# Reading a minibinder interface on protein disulfide-isomerase

The target is protein disulfide-isomerase, an enzyme that forms and rearranges disulfide bonds in folding proteins.

Its sequence here, possibly a single domain, is: MRFLGILWSPEIIELTTQNFGTTIRSHRHLLVNFYSPKCKYCKQFEPEYEKVAYALRKREPPVPVAKINATVEGTIAAEQGIDRYPTVKLFKTTIAIRYDGPKDATHLLQWLEKRIPN

The starting design, a 76-residue minibinder, is: NEKRLLFMIANAAGVLEEDTDLDEEAVNEIPELSPEQKARVRAIIKKYKGKNLRDDAVHRALIRELRALVDEFMAQ

Backbone model:
């Protein structure tokens, strides 16, 4: 059962140059993780981010969750001012809010509850 | 633009991945920088070698210095 090991994990959208702008504009809220596949802290954060994606999928309406490989998508990472990995941002259509809290599901979900109205 | 140049420098020198040793010599591979500019960037990176980049204050200070230098380059 992958939802403990993420078998029916909520789809985390992989962002690239081709879909970044369209995806940001298509949703009232989009959570984005800027990561590097080689980064140790990114690997440690991955299961926590999946927990967050699972929780956000269950909201009404669901909040989409995405990630972007900043080492491949360097132009986007530069435009977004990425200066460390992982970096998490909440996009509200055209405004991006950086998450500066601990990289775990509990703190990130608490932070999101304050910023995504119900 | 200054955001792209800052990212190129930080990515090349290992600044973005806090568990990697800093490499000021990687800056030499950035064609957008003049030899004088490369020397100035290397000096900043070298100043932070051996410091704990997992310390948020240390990491932010390094980024702040690099950003200021890049802003200066782009104003020339």
């Amino acid at each position: 059962m992958r939802f403990l090991g993420i078998l029916w994990s909520p789809e985390i959208i992989e962002l690239t140059t081709q879909n970044f702008g369209t995806t940001i504009r298509s949703h009232r809220h989009l959570l984005v993780n800027f990561y590097s596949p080689k980064c140790k802290y990114c690997k440690q954060f991955e299961p926590e981010y999946e927990k967050v994606a699972y929780a956000l999928r269950k909201r009404e309406p669901p909040v989409p969750v995405a990630k972007i490989n900043a080492t491949v998508e360097g132009t986007i990472a530069a435009e977004q001012g990425i200066d460390r990995y992982p970096t998490v941002k909440l996009f509200k259509t055209t405004i991006a809010i950086r998450y500066d809290g601990p990289k775990d599901a509990t703190h990130l979900l608490q932070w999101l509850e304050k910023r995504i109205p119900n | 633009n200054e955001k792209r140049l800052l990212f190129m420098i930080a990515n090349a020198a290992g600044v973005l991945e806090e568990d990697t040793d800093l490499d000021e010599e990687a800056v030499n591979e950035i064609p957008e920088l003049s030899p004088e500019q490369k020397a100035r960037v290397r000096a900043i990176i070298k100043k932070y070698k051996g410091k704990n980049l997992r310390d948020d204050a240390v990491h932010r200070a390094l980024i702040r210095e690099l950003r200021a230098l890049v802003d200066e380059f782009m104003a020339q």

The site spans three stretches of the target: S36 to Y41, a largely helical patch from A70 to E79, and a loop from I82 to Y85, where acidic D83 sits beside basic R84.

All structures and binding outcomes here are computer predictions, with nothing measured in the laboratory. Each variant is made from the best design so far, called the parent sequence, and is compared with it.

## The binder's contacts around target D83 and R84

Binder R60, in helix 4, has no lasting contact with the target. What does R60→Q do?

The model finds the variant about as likely to bind, and the parent sequence stays. Q60 only brushes target D83 and R84, while binder N11 gains a hydrogen bond to target Y85. Neither change seems to matter much.

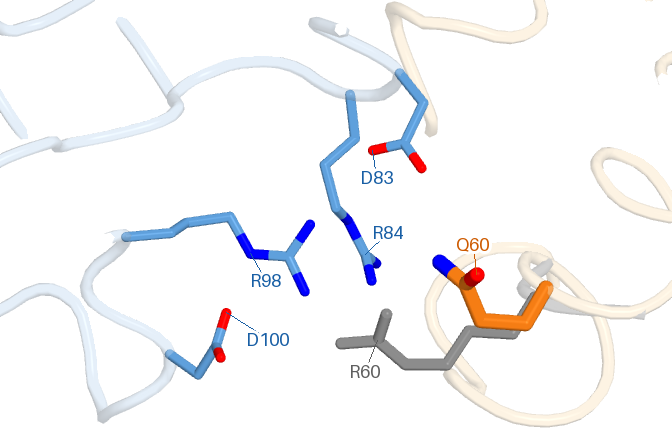
R60→Q near target D83 and R84, with the old side chain gray, the new one orange and target residues blue. Dashes in these pictures mark polar contacts in a single prediction; the text counts only contacts that most of the models share.

Binder L16 lies in a loop against target D83, R84 and Y85, sharing a backbone hydrogen bond with the last. How does L16→P fare?

It is more likely to bind, by the model, and becomes the parent sequence. Proline keeps the same contacts, so they do not explain the gain. Binder N11 again bonds to target Y85, but that brought no benefit before. Perhaps the proline ring holds the loop in a shape suited to backbone pairing.

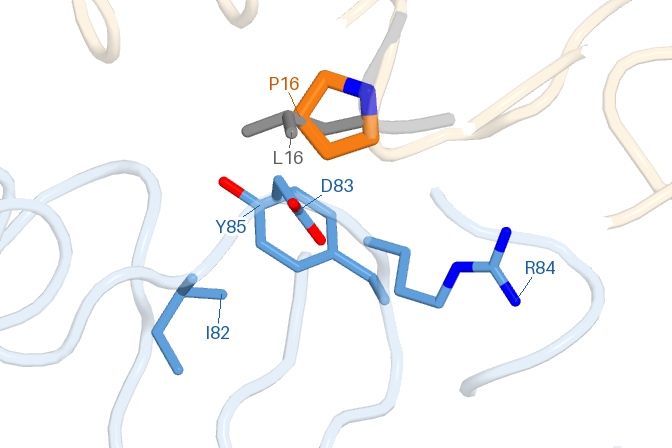
L16→P beside target I82, D83, R84 and Y85.

With binder P16 now resting on those three target residues, what follows from P16→N?

Predicted binding becomes far less likely, so proline stays. Asparagine keeps the backbone bond but loses the packing against target R84, and new contacts from binder R54 and H59 do not compensate. A flexible, polar residue probably supports this loop less well.

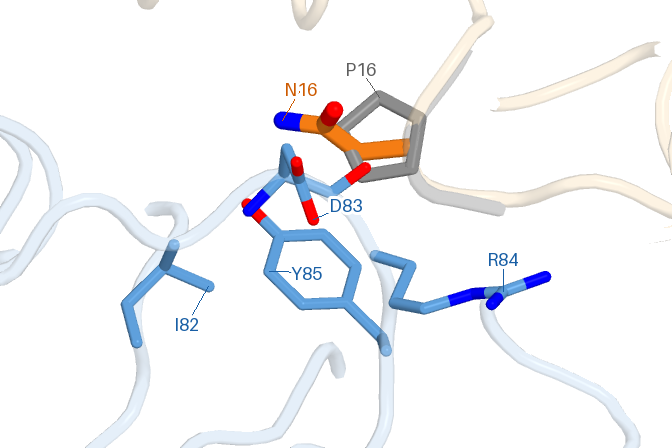
P16→N beside target I82, D83, R84 and Y85.

Binder I63, in helix 4, leans against target D83. What happens with I63→K?

The model rates this variant less likely to bind, and it is set aside. Lysine does form a salt bridge with target D83, but that may not repay the cost of shedding water and giving up isoleucine's packing.

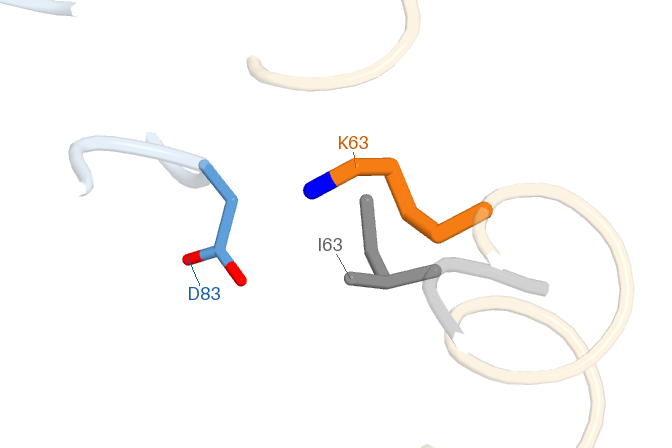
I63→K next to target D83.

## The binder loops facing target Y41 and Y85

Binder R54 reaches from a loop to lie against target Y41. What is the effect of R54→W?

Binding is far less likely in the model, and arginine remains. Tryptophan also rests on target Y41, so the contacts offer no clear cause. Its broad, rigid ring may be hard to accommodate.

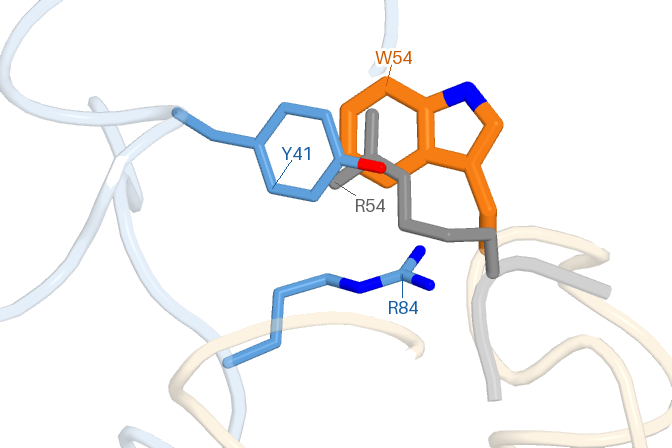
R54→W with target Y41 and R84.

Binder loop residue E18 touches target R84 and forms a salt bridge with it. Where does E18→Q lead?

This variant is predicted to be more likely to bind, and the mutation is carried forward. Glutamine still touches target R84 but exchanges the salt bridge for a hydrogen bond to the backbone of target Y85. Binder H59 also gains packing on target D83 and a hydrogen bond to target R84. Together, these interactions may be worth more than the charge pair.

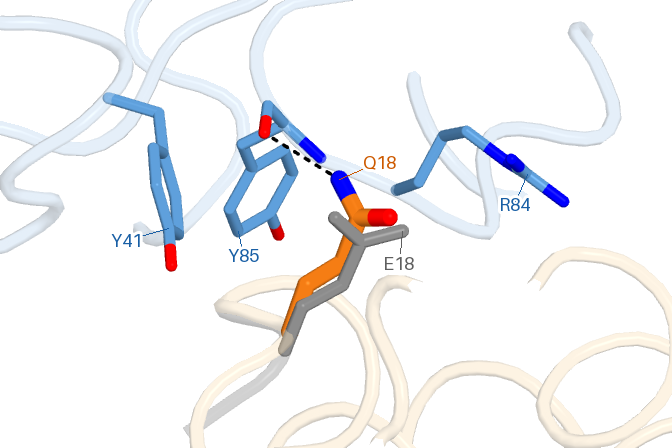
E18→Q among target Y41, R84 and Y85.

In this new parent sequence, binder R54 still lies against target Y41. How does R54→W do here?

By the model it is less likely to bind, and it is again dropped. Tryptophan meets target Y41 as before, and binder Q18 now touches that ring too. A second loss suggests that tryptophan itself fits the position poorly.

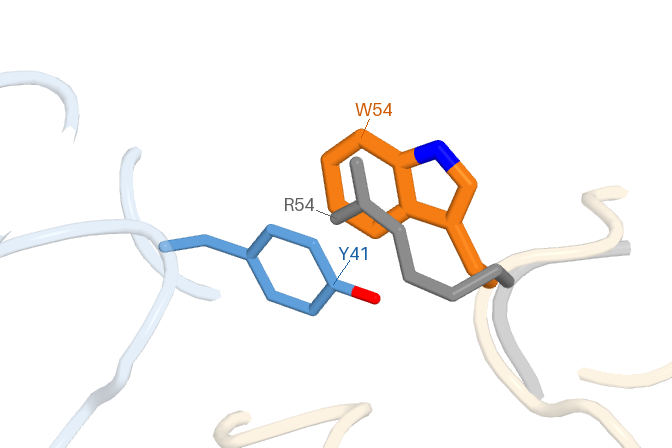
R54→W beside target Y41.

Binder loop residue V15 only grazes target D83. What comes of V15→K?

The variant is far less likely to bind, according to the model, so valine stays. No reliable bound arrangement emerges, leaving no contacts to interpret. Valine may help shape the loop that presents the neighbouring residues.

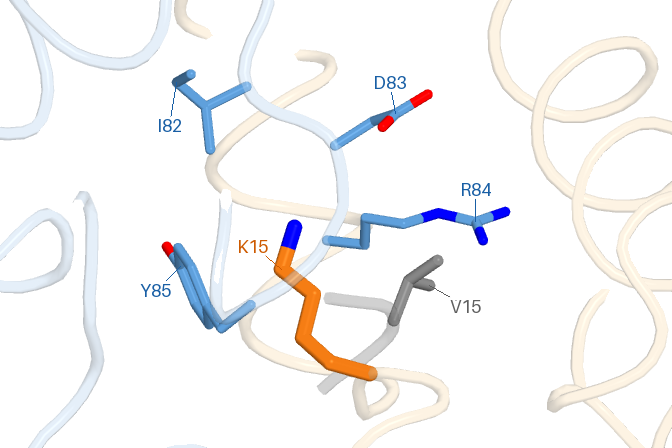
V15→K near target I82, D83, R84 and Y85.

## Helix 1 and the loop that follows it

Binder N11, in helix 1, makes a hydrogen bond to target Y85. What does N11→K bring?

The model judges it more likely to bind, and K11 joins the parent sequence. Lysine lies against target T71 and hydrogen-bonds to its backbone, which the longer side chain presumably reaches more easily. Elsewhere, binder Q18 gains contact with target Y41, while binder E17 loses contact with target C39.

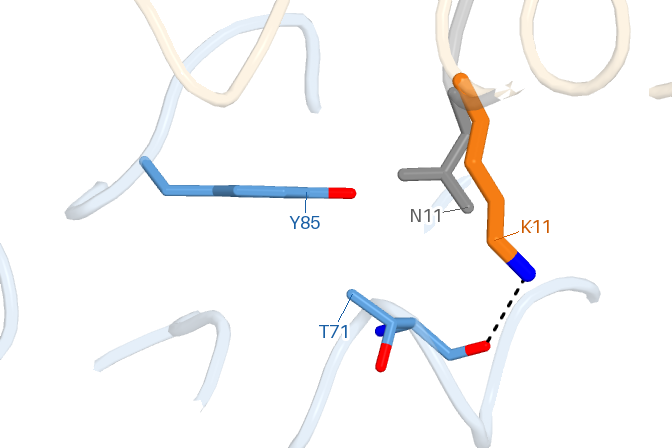
N11→K with target T71 and Y85.

Binder loop residue D19 touches target K40 and Y41 and hydrogen-bonds to the backbone of the former. What about D19→G?

The predicted likelihood of binding hardly moves, and the parent sequence keeps aspartate. Glycine makes no persistent contact, though binder E17 regains its touch on target C39. The aspartate's contacts may add little, or their loss may be offset.

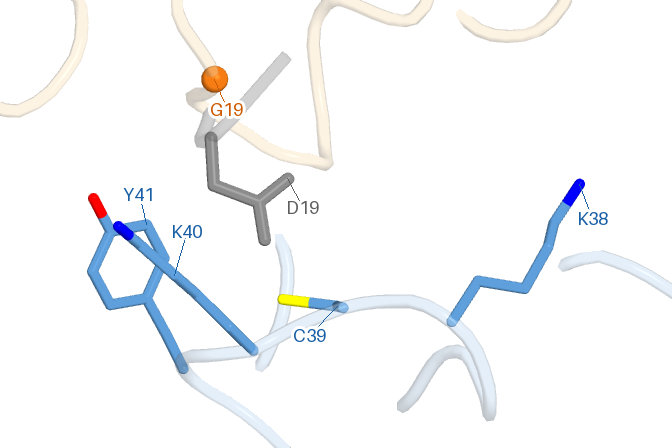
D19→G alongside target K38, C39, K40 and Y41.

Binder F7, in helix 1, covers target G74, A77 and A78. How does F7→V compare?

It is far less likely to bind, the model says, and is discarded. Valine reaches only target A78 and G81, and new contacts from binder K3 and R4 do not make up the difference. The small target residues probably leave a shallow surface that an aromatic ring can cover and valine cannot.

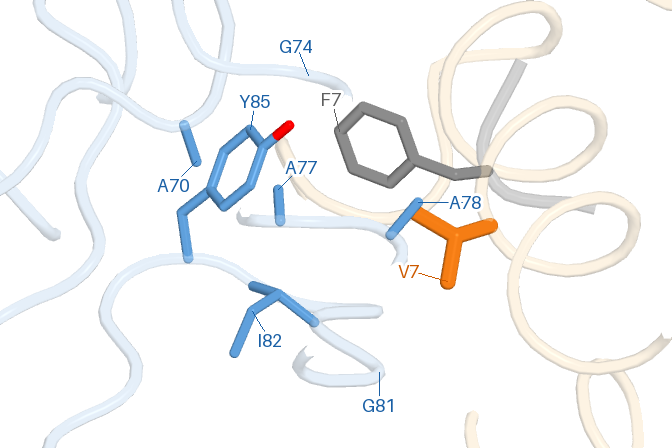
F7→V facing target G74, A77, A78 and G81.

Binder E17, in the loop, hydrogen-bonds to target S36 and rests against target Y85. What if E17→K reverses its charge?

Modelled binding becomes less likely, so glutamate is retained. Lysine preserves the contact with target Y85 but loses the bond to target S36. That serine seems to favor an acceptor, a role lysine's side chain cannot fill.

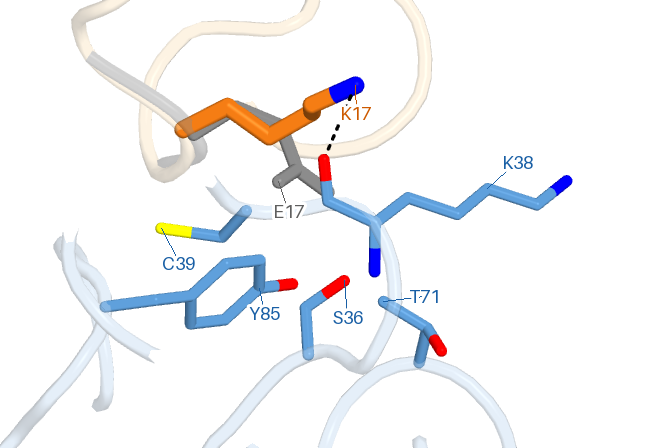
E17→K near target S36, K38 and Y85.

## Across the site, from target Y41 to A78

Binder R54 still has target Y41 as its packing partner. What does the mutation R54→A change?

In the model, the variant is about as likely to bind as the parent sequence, which stays in place. Alanine scarcely reaches target Y41. Set beside the tryptophan variants, this suggests that the contact is dispensable and that a bulky ring gets in the way.

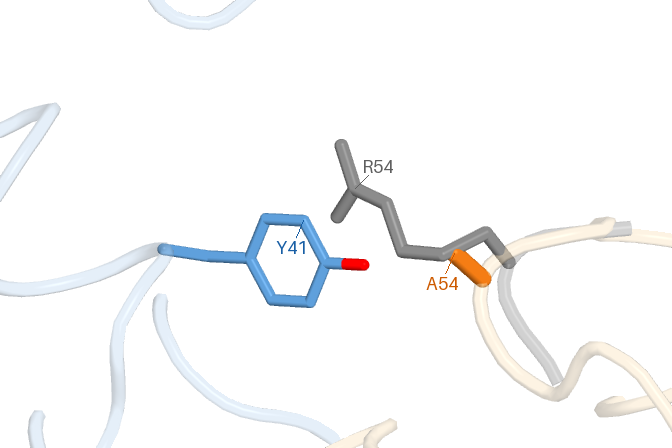
R54→A beside target Y41.

Binder H59, in helix 4, touches target D83 and R84, hydrogen-bonding to the aspartate's backbone and to the arginine. What results from H59→E?

The prediction is that binding is far less likely, and histidine is kept. The binder cannot be placed with confidence, so any explanation is tentative. Glutamate cannot donate hydrogen bonds as histidine can, and it may be repelled by target D83 and binder D56.

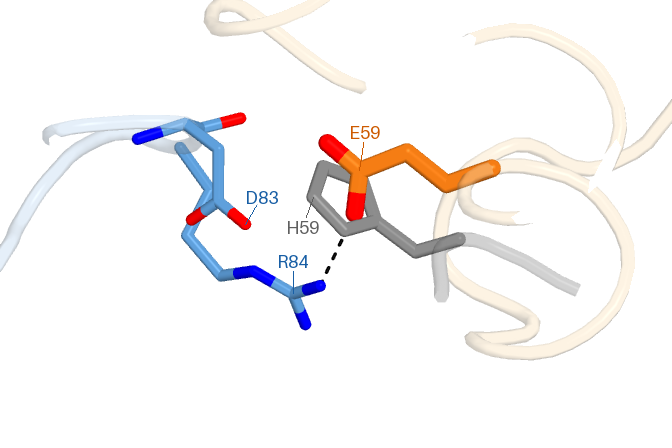
H59→E with target D83 and R84.

Binder Q18 contacts target Y41 and R84 and bonds to the backbone of target Y85. How does Q18→P turn out?

This variant is less likely to bind, by the model, and goes no further. Proline retains only the contact with target Y41. Its side chain cannot hydrogen-bond, and losing the hold on the target loop probably accounts for the decline.

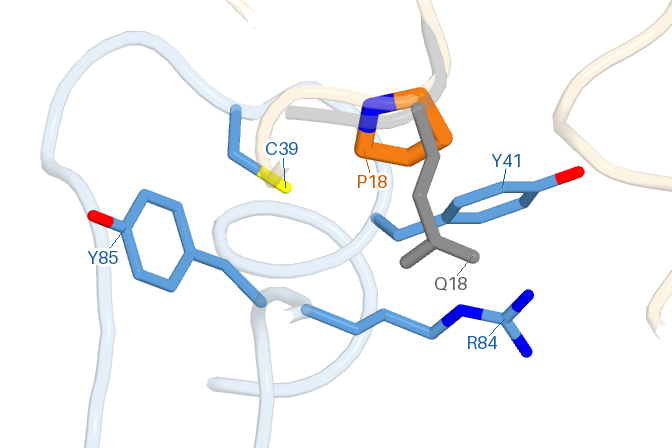
Q18→P among target Y41, R84 and Y85.

Binder K3, early in helix 1, makes only glancing contact with target A78 and E79. What is the consequence of K3→E?

The model makes binding less likely, so lysine remains. Glutamate skims target A78 and G81, and elsewhere binder R60 comes close to the likewise positive target R84. Repulsion there, or between the new glutamate and target E79, could contribute.

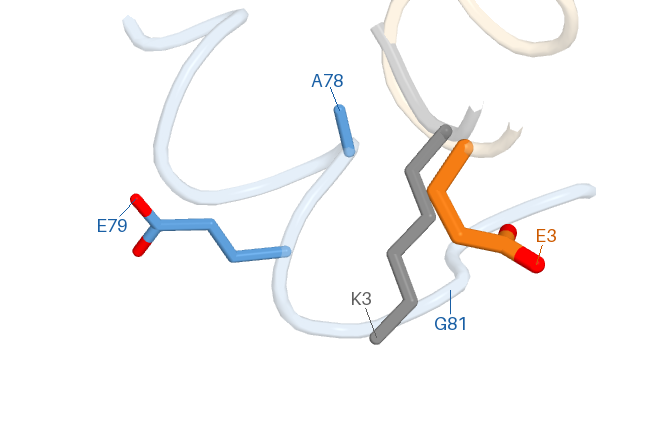
K3→E near target A78, E79 and G81.

Binder Q18 still spans target Y41 and R84, with its bond to the target Y85 backbone. What happens with Q18→Y?

Computed binding is far less likely, and glutamine stays. Tyrosine touches both packing partners and hydrogen-bonds to target R84, but the backbone bond is gone. Of the residues tried here, only glutamine makes that bond, which may explain the preference. Tyrosine's bulk may add a further cost.

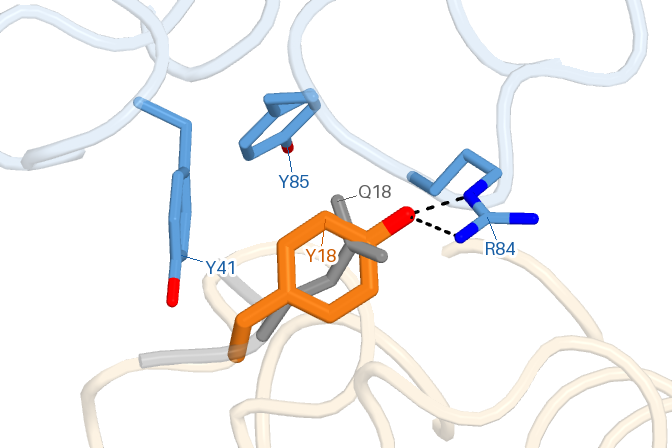
Q18→Y among target Y41, R84 and Y85.

## The interface as a whole

The best design carries L16→P, E18→Q and N11→K. By the model it is far more likely to bind than the starting design, and its interface is predicted with confidence.

Its sequence is: NEKRLLFMIAKAAGVPEQDTDLDEEAVNEIPELSPEQKARVRAIIKKYKGKNLRDDAVHRALIRELRALVDEFMAQ

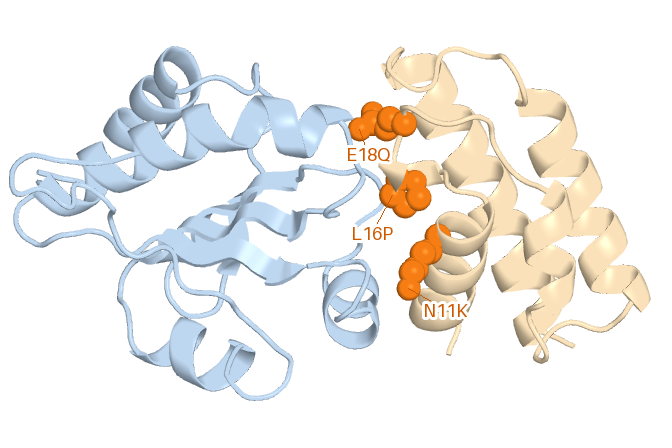
The final complex, with the target pale blue, the binder pale orange and side chains that differ from the start as orange spheres.

The predictions favor a binder that hydrogen-bonds to this target's backbone. Along the target's D83 to Y85 loop, that means rigid proline at binder position 16, pairing through its own backbone, with neutral glutamine at 18 and histidine at 59. Lysine at binder position 11 reaches the backbone of target T71.

They also favor an aromatic ring at binder position 7 over the target's glycine and alanine patch, an acceptor such as glutamate at 17 for target S36, and nonpolar residues at 15 and 63. Binder D56 retains its salt bridge with target R84, though no variant tests it. Binder positions 19 and 54 each tolerate a small residue.

The changes to avoid in the binder, by the model, are bulky rings at 18 or 54, proline at 18, asparagine at 16, valine at 7, lysine at 15, 17 or 63, and glutamate at 3 or 59. A salt bridge alone is a poor guide here, since at both 18 and 63 the predictions prefer a neutral residue to the one that pairs charges.